The binder covers a surface of Structural protein 3 from Pseudomonas phage PAJU2 that is made of strands, their neighbouring loops and a short stretch of helix. Acidic side chains lie beside exposed hydrophobic ones there. The binder itself is a 75-residue minibinder with three helices.

Target sequence: AKNNVVKAQGTDLYFIDPDTHVVMNAGCITSLSGIDTSIDQIETTCLNETARSYVAGLATPGTATFSINTNPQDPVHIRLLELKNAGVSLDWAVGWSDGTSAPTAVLDSSGEYDFDVPADRSWLLFEGYMNSFSFEFAQNAVVTSSIGIQVSGEPVLIPKSTS

Starting binder: SEAIARALLAEFRRRVREFARVEGMSPEEGEELFEELLAYFQSQGLPDVELYRRAGRFIRRLLRGAEKRAEAARQ

In silico complex, binder last:
């Protein structure tokens, strides 16, 4: 049976640095929420069931939130803060816990960098800019940050291939 | 500019046709999908360059997923 759920533990969040085009891992995330899709298709009877599932991301998406244990010695965390302050829209890829492979960045036929995601893992791809980056200093705890992303691209789910 | 928007629209259409081919849709079904997607993105109220860029990236990601499924099925 294929009734196993995919766990949030082991989820990775990647982004493409807009200046270097390097794929960076934002680190271990505990949750990613706020990517809502509402699928009201006017008429889909002409589409096969596979195509219908892929139009799921057409609704206007909301705000995504993720958390990190903030480490000022981690150049990725410093880069995230720089990019938040710059207000730039980034490409994000969520790698689900059903695999461990990292994506790469490739030029597409339009000359823009985009993710090339491995088939051995499920992926949620979206576009957005960080609109908040908090710091929490609690006694006897690691510093944490909660990061909000205003999602501005249509999210796409690419299921793991299991043939 | 208009030239950029036209190029992005042409690429969007090309990607939809290729997606339809990989998914086993008829050419007619592919064109119907293109028209539905175009209407959806046009309803967003954004400038044409931004609209077609978003549409092209959306379908590119779908096409990549379809290609990976097709590759996996051959193994």
């Amino acid at each position: 049976a294929k009734n196993n759920v995919v766990k949030a533990q082991g989820t990775d969040l990647y982004f493409i640095d807009p200046d270097t085009h390097v794929v960076m891992n934002a680190g271990c995330i505990t949750s990613l929420s706020g990517i809502d899709t509402s699928i009201d298709q006017i008429e889909t009877t002409c589409l096969n069931e596979t195509a219908r599932s892929y139009v799921a991301g057409l609704a206007t998406p909301g705000t995504a939130t993720f958390s990190i244990n903030t480490n000022p010695q981690d150049p990725v965390h410093i880069r995230l803060l720089e990019l938040k302050n710059a207000g730039v829209s980034l490409d994000w890829a969520v790698g689900w816990s059903d695999g461990t492979s990292a994506p790469t960045a490739v030029l597409d036929s339009s000359g823009e960098y985009d993710f090339d995601v491995p088939a051995d893992r499920s992926w949620l791809l979206f576009e957005g800019y960080m609109n908040s980056f908090s710091f929490e200093f609690a006694q006897n705890a690691v510093v944490t940050s909660s990061i909000g992303i205003q999602v501005s691209g249509e999210p796409v789910l690419i299921p793991k291939s299991t043939s | 500019s208009e030239a950029i928007a036209r190029a992005l629209l042409a690429e969007f259409r090309r990607r939809v046709r290729e997606f339809a081919r990989v998914e086993g849709m008829s050419p007619e079904e592919g064109e119907e999908l293109f028209e539905e997607l175009l209407a959806y993105f046009q309803s967003q109220g954004l400038p044409d360059v931004e609209l077609y860029r978003r549409a092209g990236r959306f379908i590119r990601r779908l096409l990549r997923g379809a290609e990976k499924r097709a590759e996996a099925a051959r193994q």

All structures and binding outcomes here are computed, and none has been measured. Each variant is made from the running best, initially the starting binder, and mutations always refer to binder residues.

## Variant 1: R14Q+F41N+R60N

R14 in helix 1 hydrogen-bonds to target S109, F41 in helix 2 rests against target E154, and R60 in helix 3 touches target D108 and forms a salt bridge with target D114. Predicted affinity stays about level, and the mutations are not kept.

Q14 and N41 make no lasting contact, while N60 hydrogen-bonds to target S109. New contacts with target L47, N48 and A51 may offset the losses.

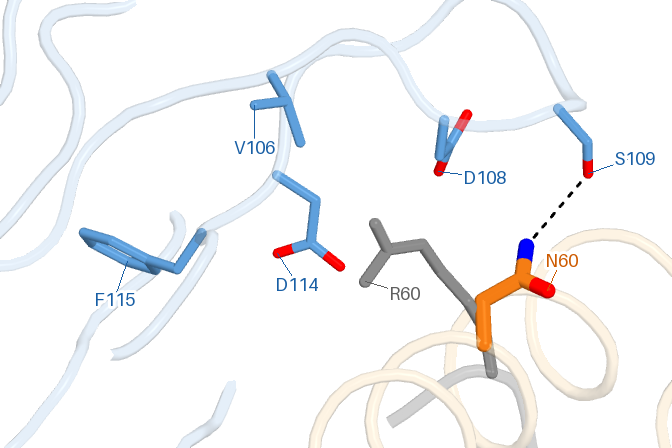
R60N near target D108, S109 and D114, with the old side chain gray, the new one orange and target residues blue. Throughout, dashed lines are the polar contacts of just the one model drawn; some don't hold up in repeat predictions, and the text doesn't count them.

## Variant 2: E11R+K68N+R69V

E11 in helix 1 hydrogen-bonds to target S109. In helix 3, K68 pairs with target D116 and lies along target V117 to A119, while R69 hydrogen-bonds to target Y54. This variant is expected to bind far more strongly and becomes the running best.

The binder shifts on the target. R11 keeps the hydrogen bond and adds a salt bridge to target D108, plausibly a better match than glutamate beside an acid. N68 hydrogen-bonds to the backbone of target P159 and touches target S161, while V69 sits against that proline. The gain cannot be assigned to any one mutation.

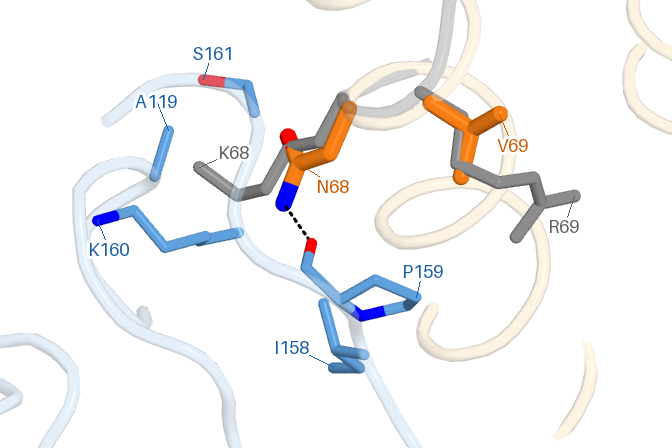
K68N and R69V near target I158, P159 and S161, with the old binder overlaid on the new pose.

## Variant 3: F12Y

F12, in helix 1, has no consistent contact with the target. The computed strength of binding shrinks sharply, and the running best stands.

No reliable bound arrangement emerges, so contacts cannot explain the loss. The added hydroxyl may disturb the binder's own packing.

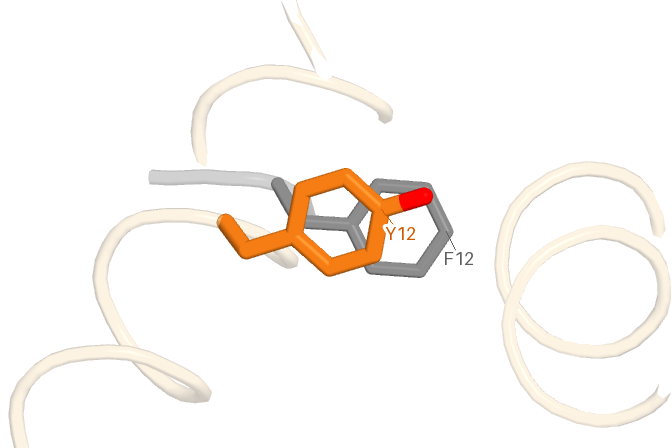
F12Y, with the old binder overlaid on the new pose.

## Variant 4: M25F+F58V+R61H

Loop residue M25 grazes target T50 and A51. In helix 3, F58 nestles against target L58, E154 and V156, while R61 pairs with target D91 and D114 and lies over target L125 and V156. Together the mutations greatly weaken modelled binding and are dropped.

The binder can no longer be placed with confidence. Valine may leave a gap where the ring sat, and histidine gives up a dependable positive charge, but this variant does not separate those effects.

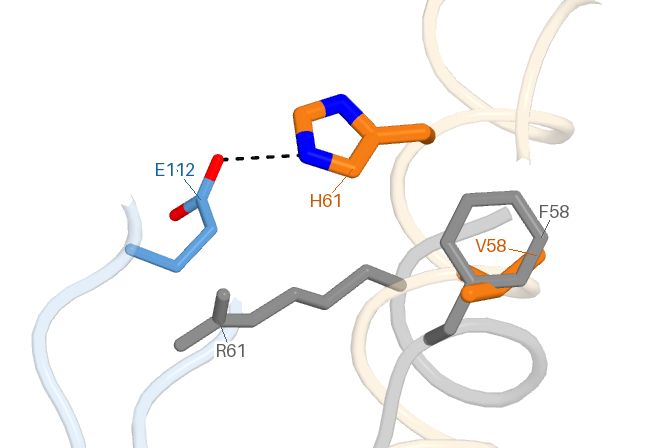
R61H and F58V with target E112, the old binder overlaid on the new pose.

## Variant 5: M25F+E36V+G65A

M25 brushes target T50 and A51, E36 in helix 2 leans on target L47, and G65 in helix 3 just reaches target I158 and P159. The variant is predicted to associate about as readily as the running best and is not kept.

F25 now meets target T44, V36 meets target L47 and R52, and A65 meets target I158. Binder F19, Y40 and F41 lose contacts with target Y54, L58 and E154 respectively, so packing seems to be traded more than added.

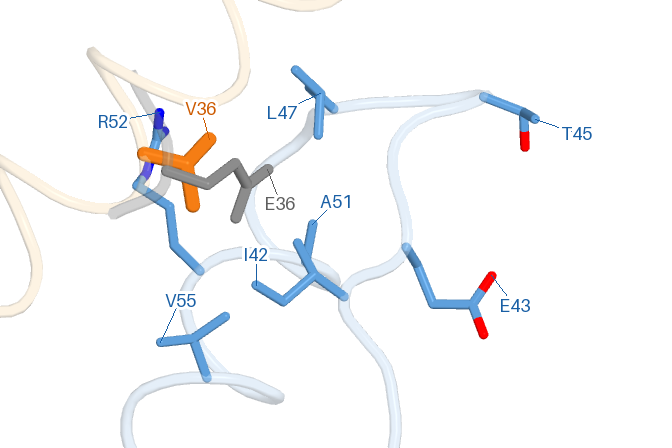
E36V among target I42, L47, R52 and V55.

## Variant 6: N68K

N68 hydrogen-bonds to the backbone of target P159 and touches target S161, and this mutation restores the starting lysine. Predicted affinity falls steeply, so N68 stays.

No dependable pose is found. Lysine had an acidic partner in the starting complex, but the shifted arrangement appears to rely on asparagine's short amide reaching the target backbone.

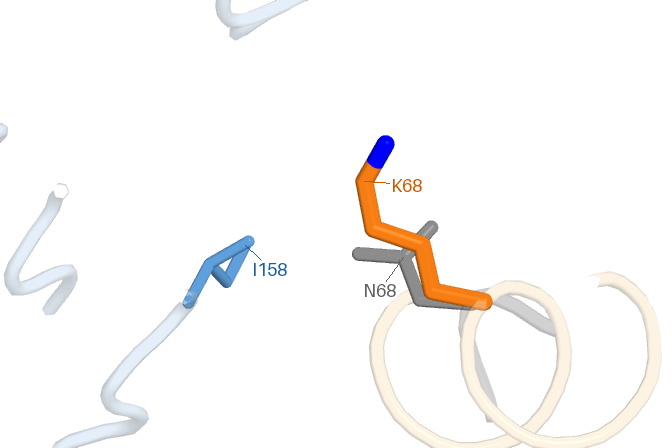
N68K near target I158, with the old binder overlaid on the new pose.

## Variant 7: F12Y+F58V+R61H

F12 has no regular target partner, F58 covers target L58, E154 and V156, and R61 bridges target D91 and D114. This variant is expected to bind far more weakly than the running best and is set aside.

Its placement on the target is uncertain. F12Y alone causes a large predicted loss, so little can be learned here about the other two mutations.

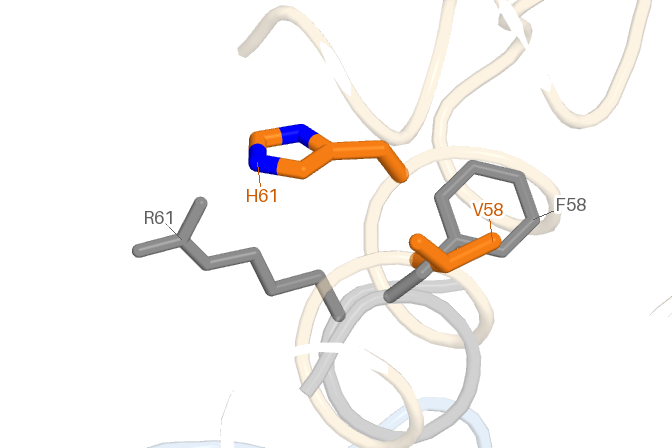
R61H and F58V, with the old binder overlaid on the new pose.

## Variant 8: F12Y+E36V+D48P+F58V

Neither F12 nor D48, early in helix 3, holds a target contact. E36 touches target L47, and F58 lies against target L58, E154 and V156. The modelled strength of binding shrinks greatly, and nothing is carried forward.

Again there is no trustworthy complex to inspect. F12Y could account for the loss, although the smaller side chain at 58 or proline's constraint on the backbone might contribute.

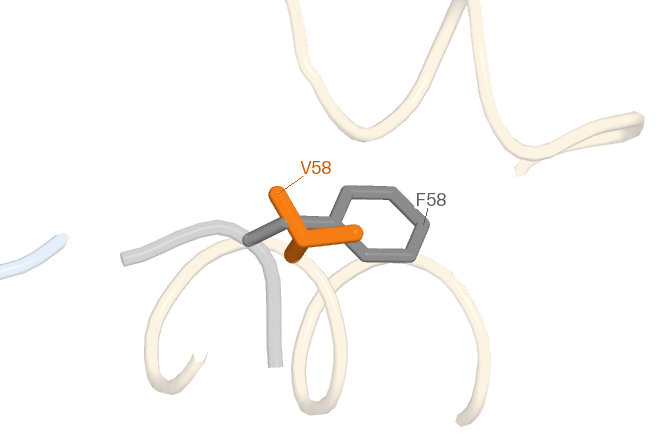
F58V, with the old binder overlaid on the new pose.

## Variant 9: M25F+Q42E+R61H+G65A

M25 and G65 only skim the target, and Q42 in helix 2 has no stable contact. R61 pairs with target D91 and D114 and covers target L125 and V156. The combination slightly strengthens predicted binding and becomes the running best.

F25 settles against target T50 and A51, and the methyl of A65 against target I158. H61 gives up the salt bridges but hydrogen-bonds to target D114 and keeps the hydrophobic contacts, while E42 finds no partner. Closer packing may explain the small gain. Since M25F and R61H are tolerated here, F58V becomes the likeliest cause of the loss in variant 4.

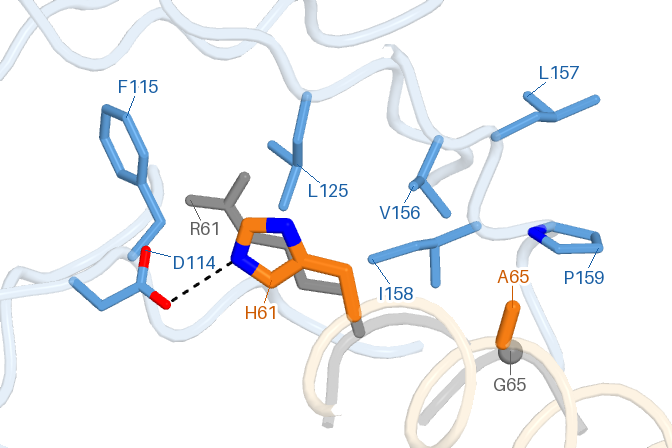
R61H and G65A near target D114, L125, V156 and I158.

## Variant 10: E36V

In the present running best, E36 has no persistent target contact. With valine there, computed affinity falls a long way, and glutamate is retained.

V36 reaches target I42 and V55, but salt bridges disappear between binder R53 and target E112, and between binder R57 and target D114. The new hydrophobic contact may draw the binder away from those acids. The same mutation was part of the level result in variant 5, so its cost seems to depend on context.

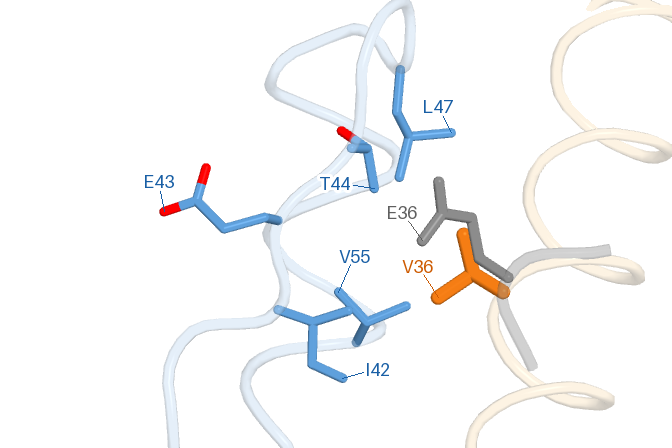
E36V near target I42, T44, L47 and V55.

## Variant 11: E36F

The same unengaged glutamate in helix 2 becomes an aromatic residue. The variant is expected to bind more weakly than the running best and is not kept.

F36 spreads across target I42, T44, L47, V55 and L58. However, binder Y40 loses a hydrogen bond to target E154, binder R54 loses a salt bridge to target E127, and binder E50 comes close to that same acid. As with valine, extra hydrophobic contact appears to cost more valuable polar interactions.

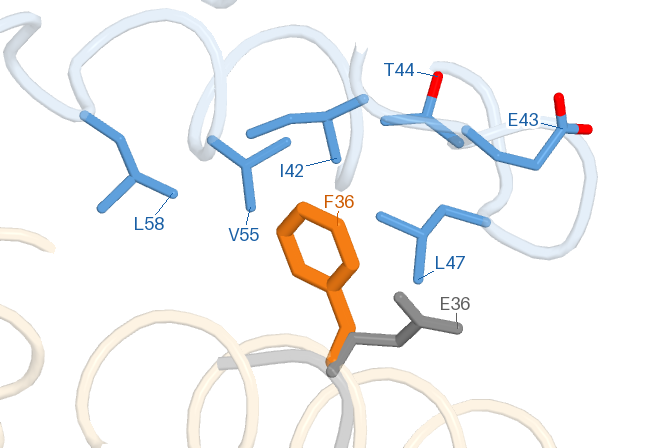
E36F among target I42, T44, L47, V55 and L58.

## Variant 12: R15S

R15, in helix 1, now makes only glancing contact with target D108. The predicted strength of binding grows slightly, and this variant becomes the running best.

S15 has no steady partner. Binder R11 comes to rest on target S109 and loses its salt bridge to target D108, while binder R54 loses its bridge to target E127. These contacts do not explain the gain.

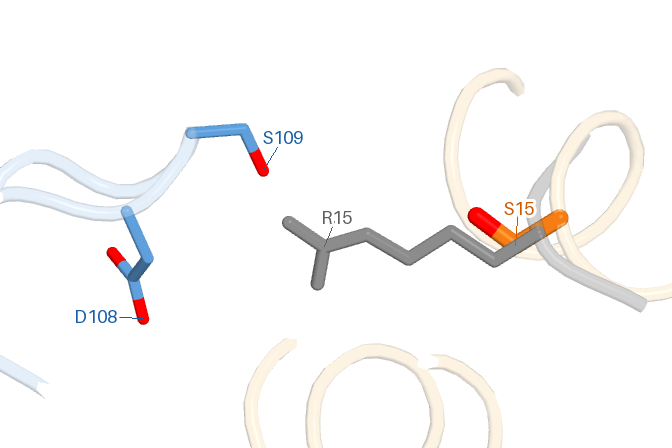
R15S beside target D108 and S109.

## Variant 13: F25L+E29I+E32W+R60N

F25 lies against target L47, N48 and A51, and R60 pairs with target D108. E29 and E32, in helix 2, have no lasting contacts. The mutations weaken modelled binding and are discarded.

L25 and I29 both touch target L47, W32 meets target A51 and R52, and N60 has no partner. Reduced packing at 25 or the lost salt bridge may be responsible, though R60N was tolerated in variant 1.

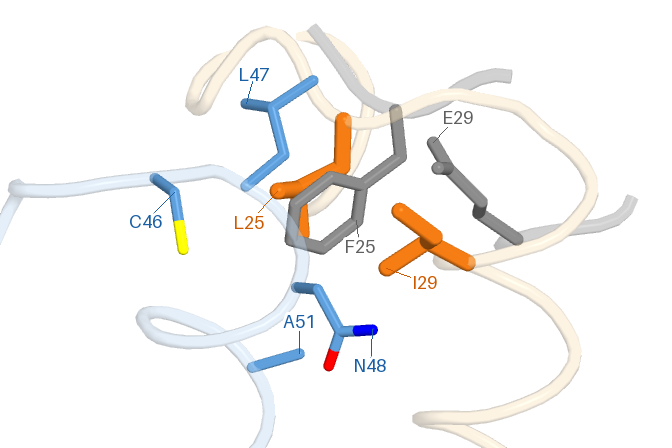
F25L and E29I near target C46, L47, N48 and A51.

## Variant 14: L37F+R53T+R57T+N68H

L37 in helix 2 makes no regular target contact. In helix 3, R53 pairs with target E112 and E127, R57 pairs with target D91 and D114, and N68 hydrogen-bonds to the backbone of target P159. The variant is predicted to associate far less readily, so the running best is unchanged.

No convincing pose remains. Threonine has neither arginine's reach nor its charge, and histidine may not reproduce the backbone bond, but the individual effects are unresolved.

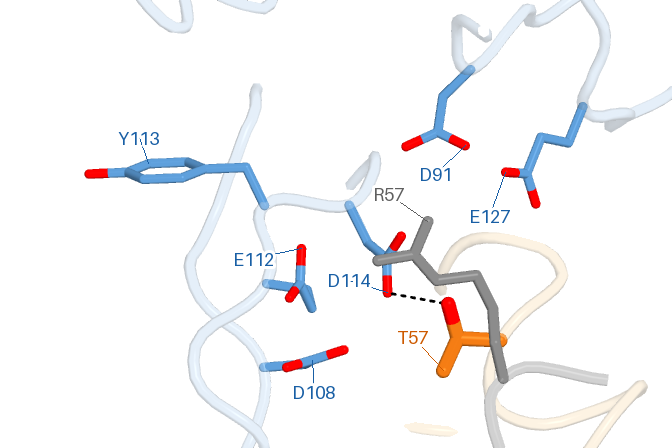
R57T near target D91, E112, D114 and E127, with the old binder overlaid on the new pose.

## The final design and what the target favors

The best design overall is variant 12, which carries E11R+R15S+M25F+Q42E+R61H+G65A+K68N+R69V. It is predicted to bind far better than the start, with moderate confidence in the modelled interface.

Final binder: SEAIARALLARFRRSVREFARVEGFSPEEGEELFEELLAYFESQGLPDVELYRRAGRFIRHLLRAAENVAEAARQ

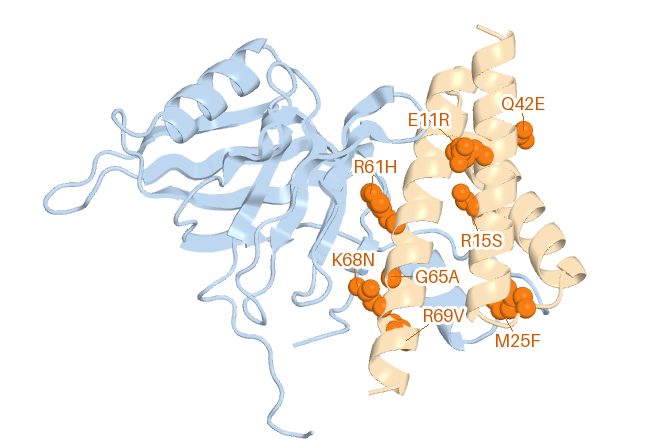
The final complex, with the target pale blue, the binder pale orange and side chains that differ from the start as orange spheres.

The predictions favor an interface carried by helix 3. Long, positive side chains at binder positions 53, 57, 60 and 64 meet the target's acids. Binder F58 and L62 cover the patch around target V156, and position 61 accepts arginine or histidine, each combining packing with a polar bond to target D114. Farther along, small hydrophobic residues at 65 and 69 fit against target I158 and P159, and asparagine at 68 has the clearest individual support. Binder F19, F25 and Y40 add aromatic contacts from outside this helix, and serine is slightly preferred to arginine at 15.

The predictions disfavor tyrosine at binder position 12, lysine at 68 and a hydrophobic replacement of E36 on its own. Less certainly, because they come only in combinations, they also disfavor shrinking F58 and removing R53 and R57. Added hydrophobic contact is best avoided where it disrupts the binder's polar bonds to the target's acids.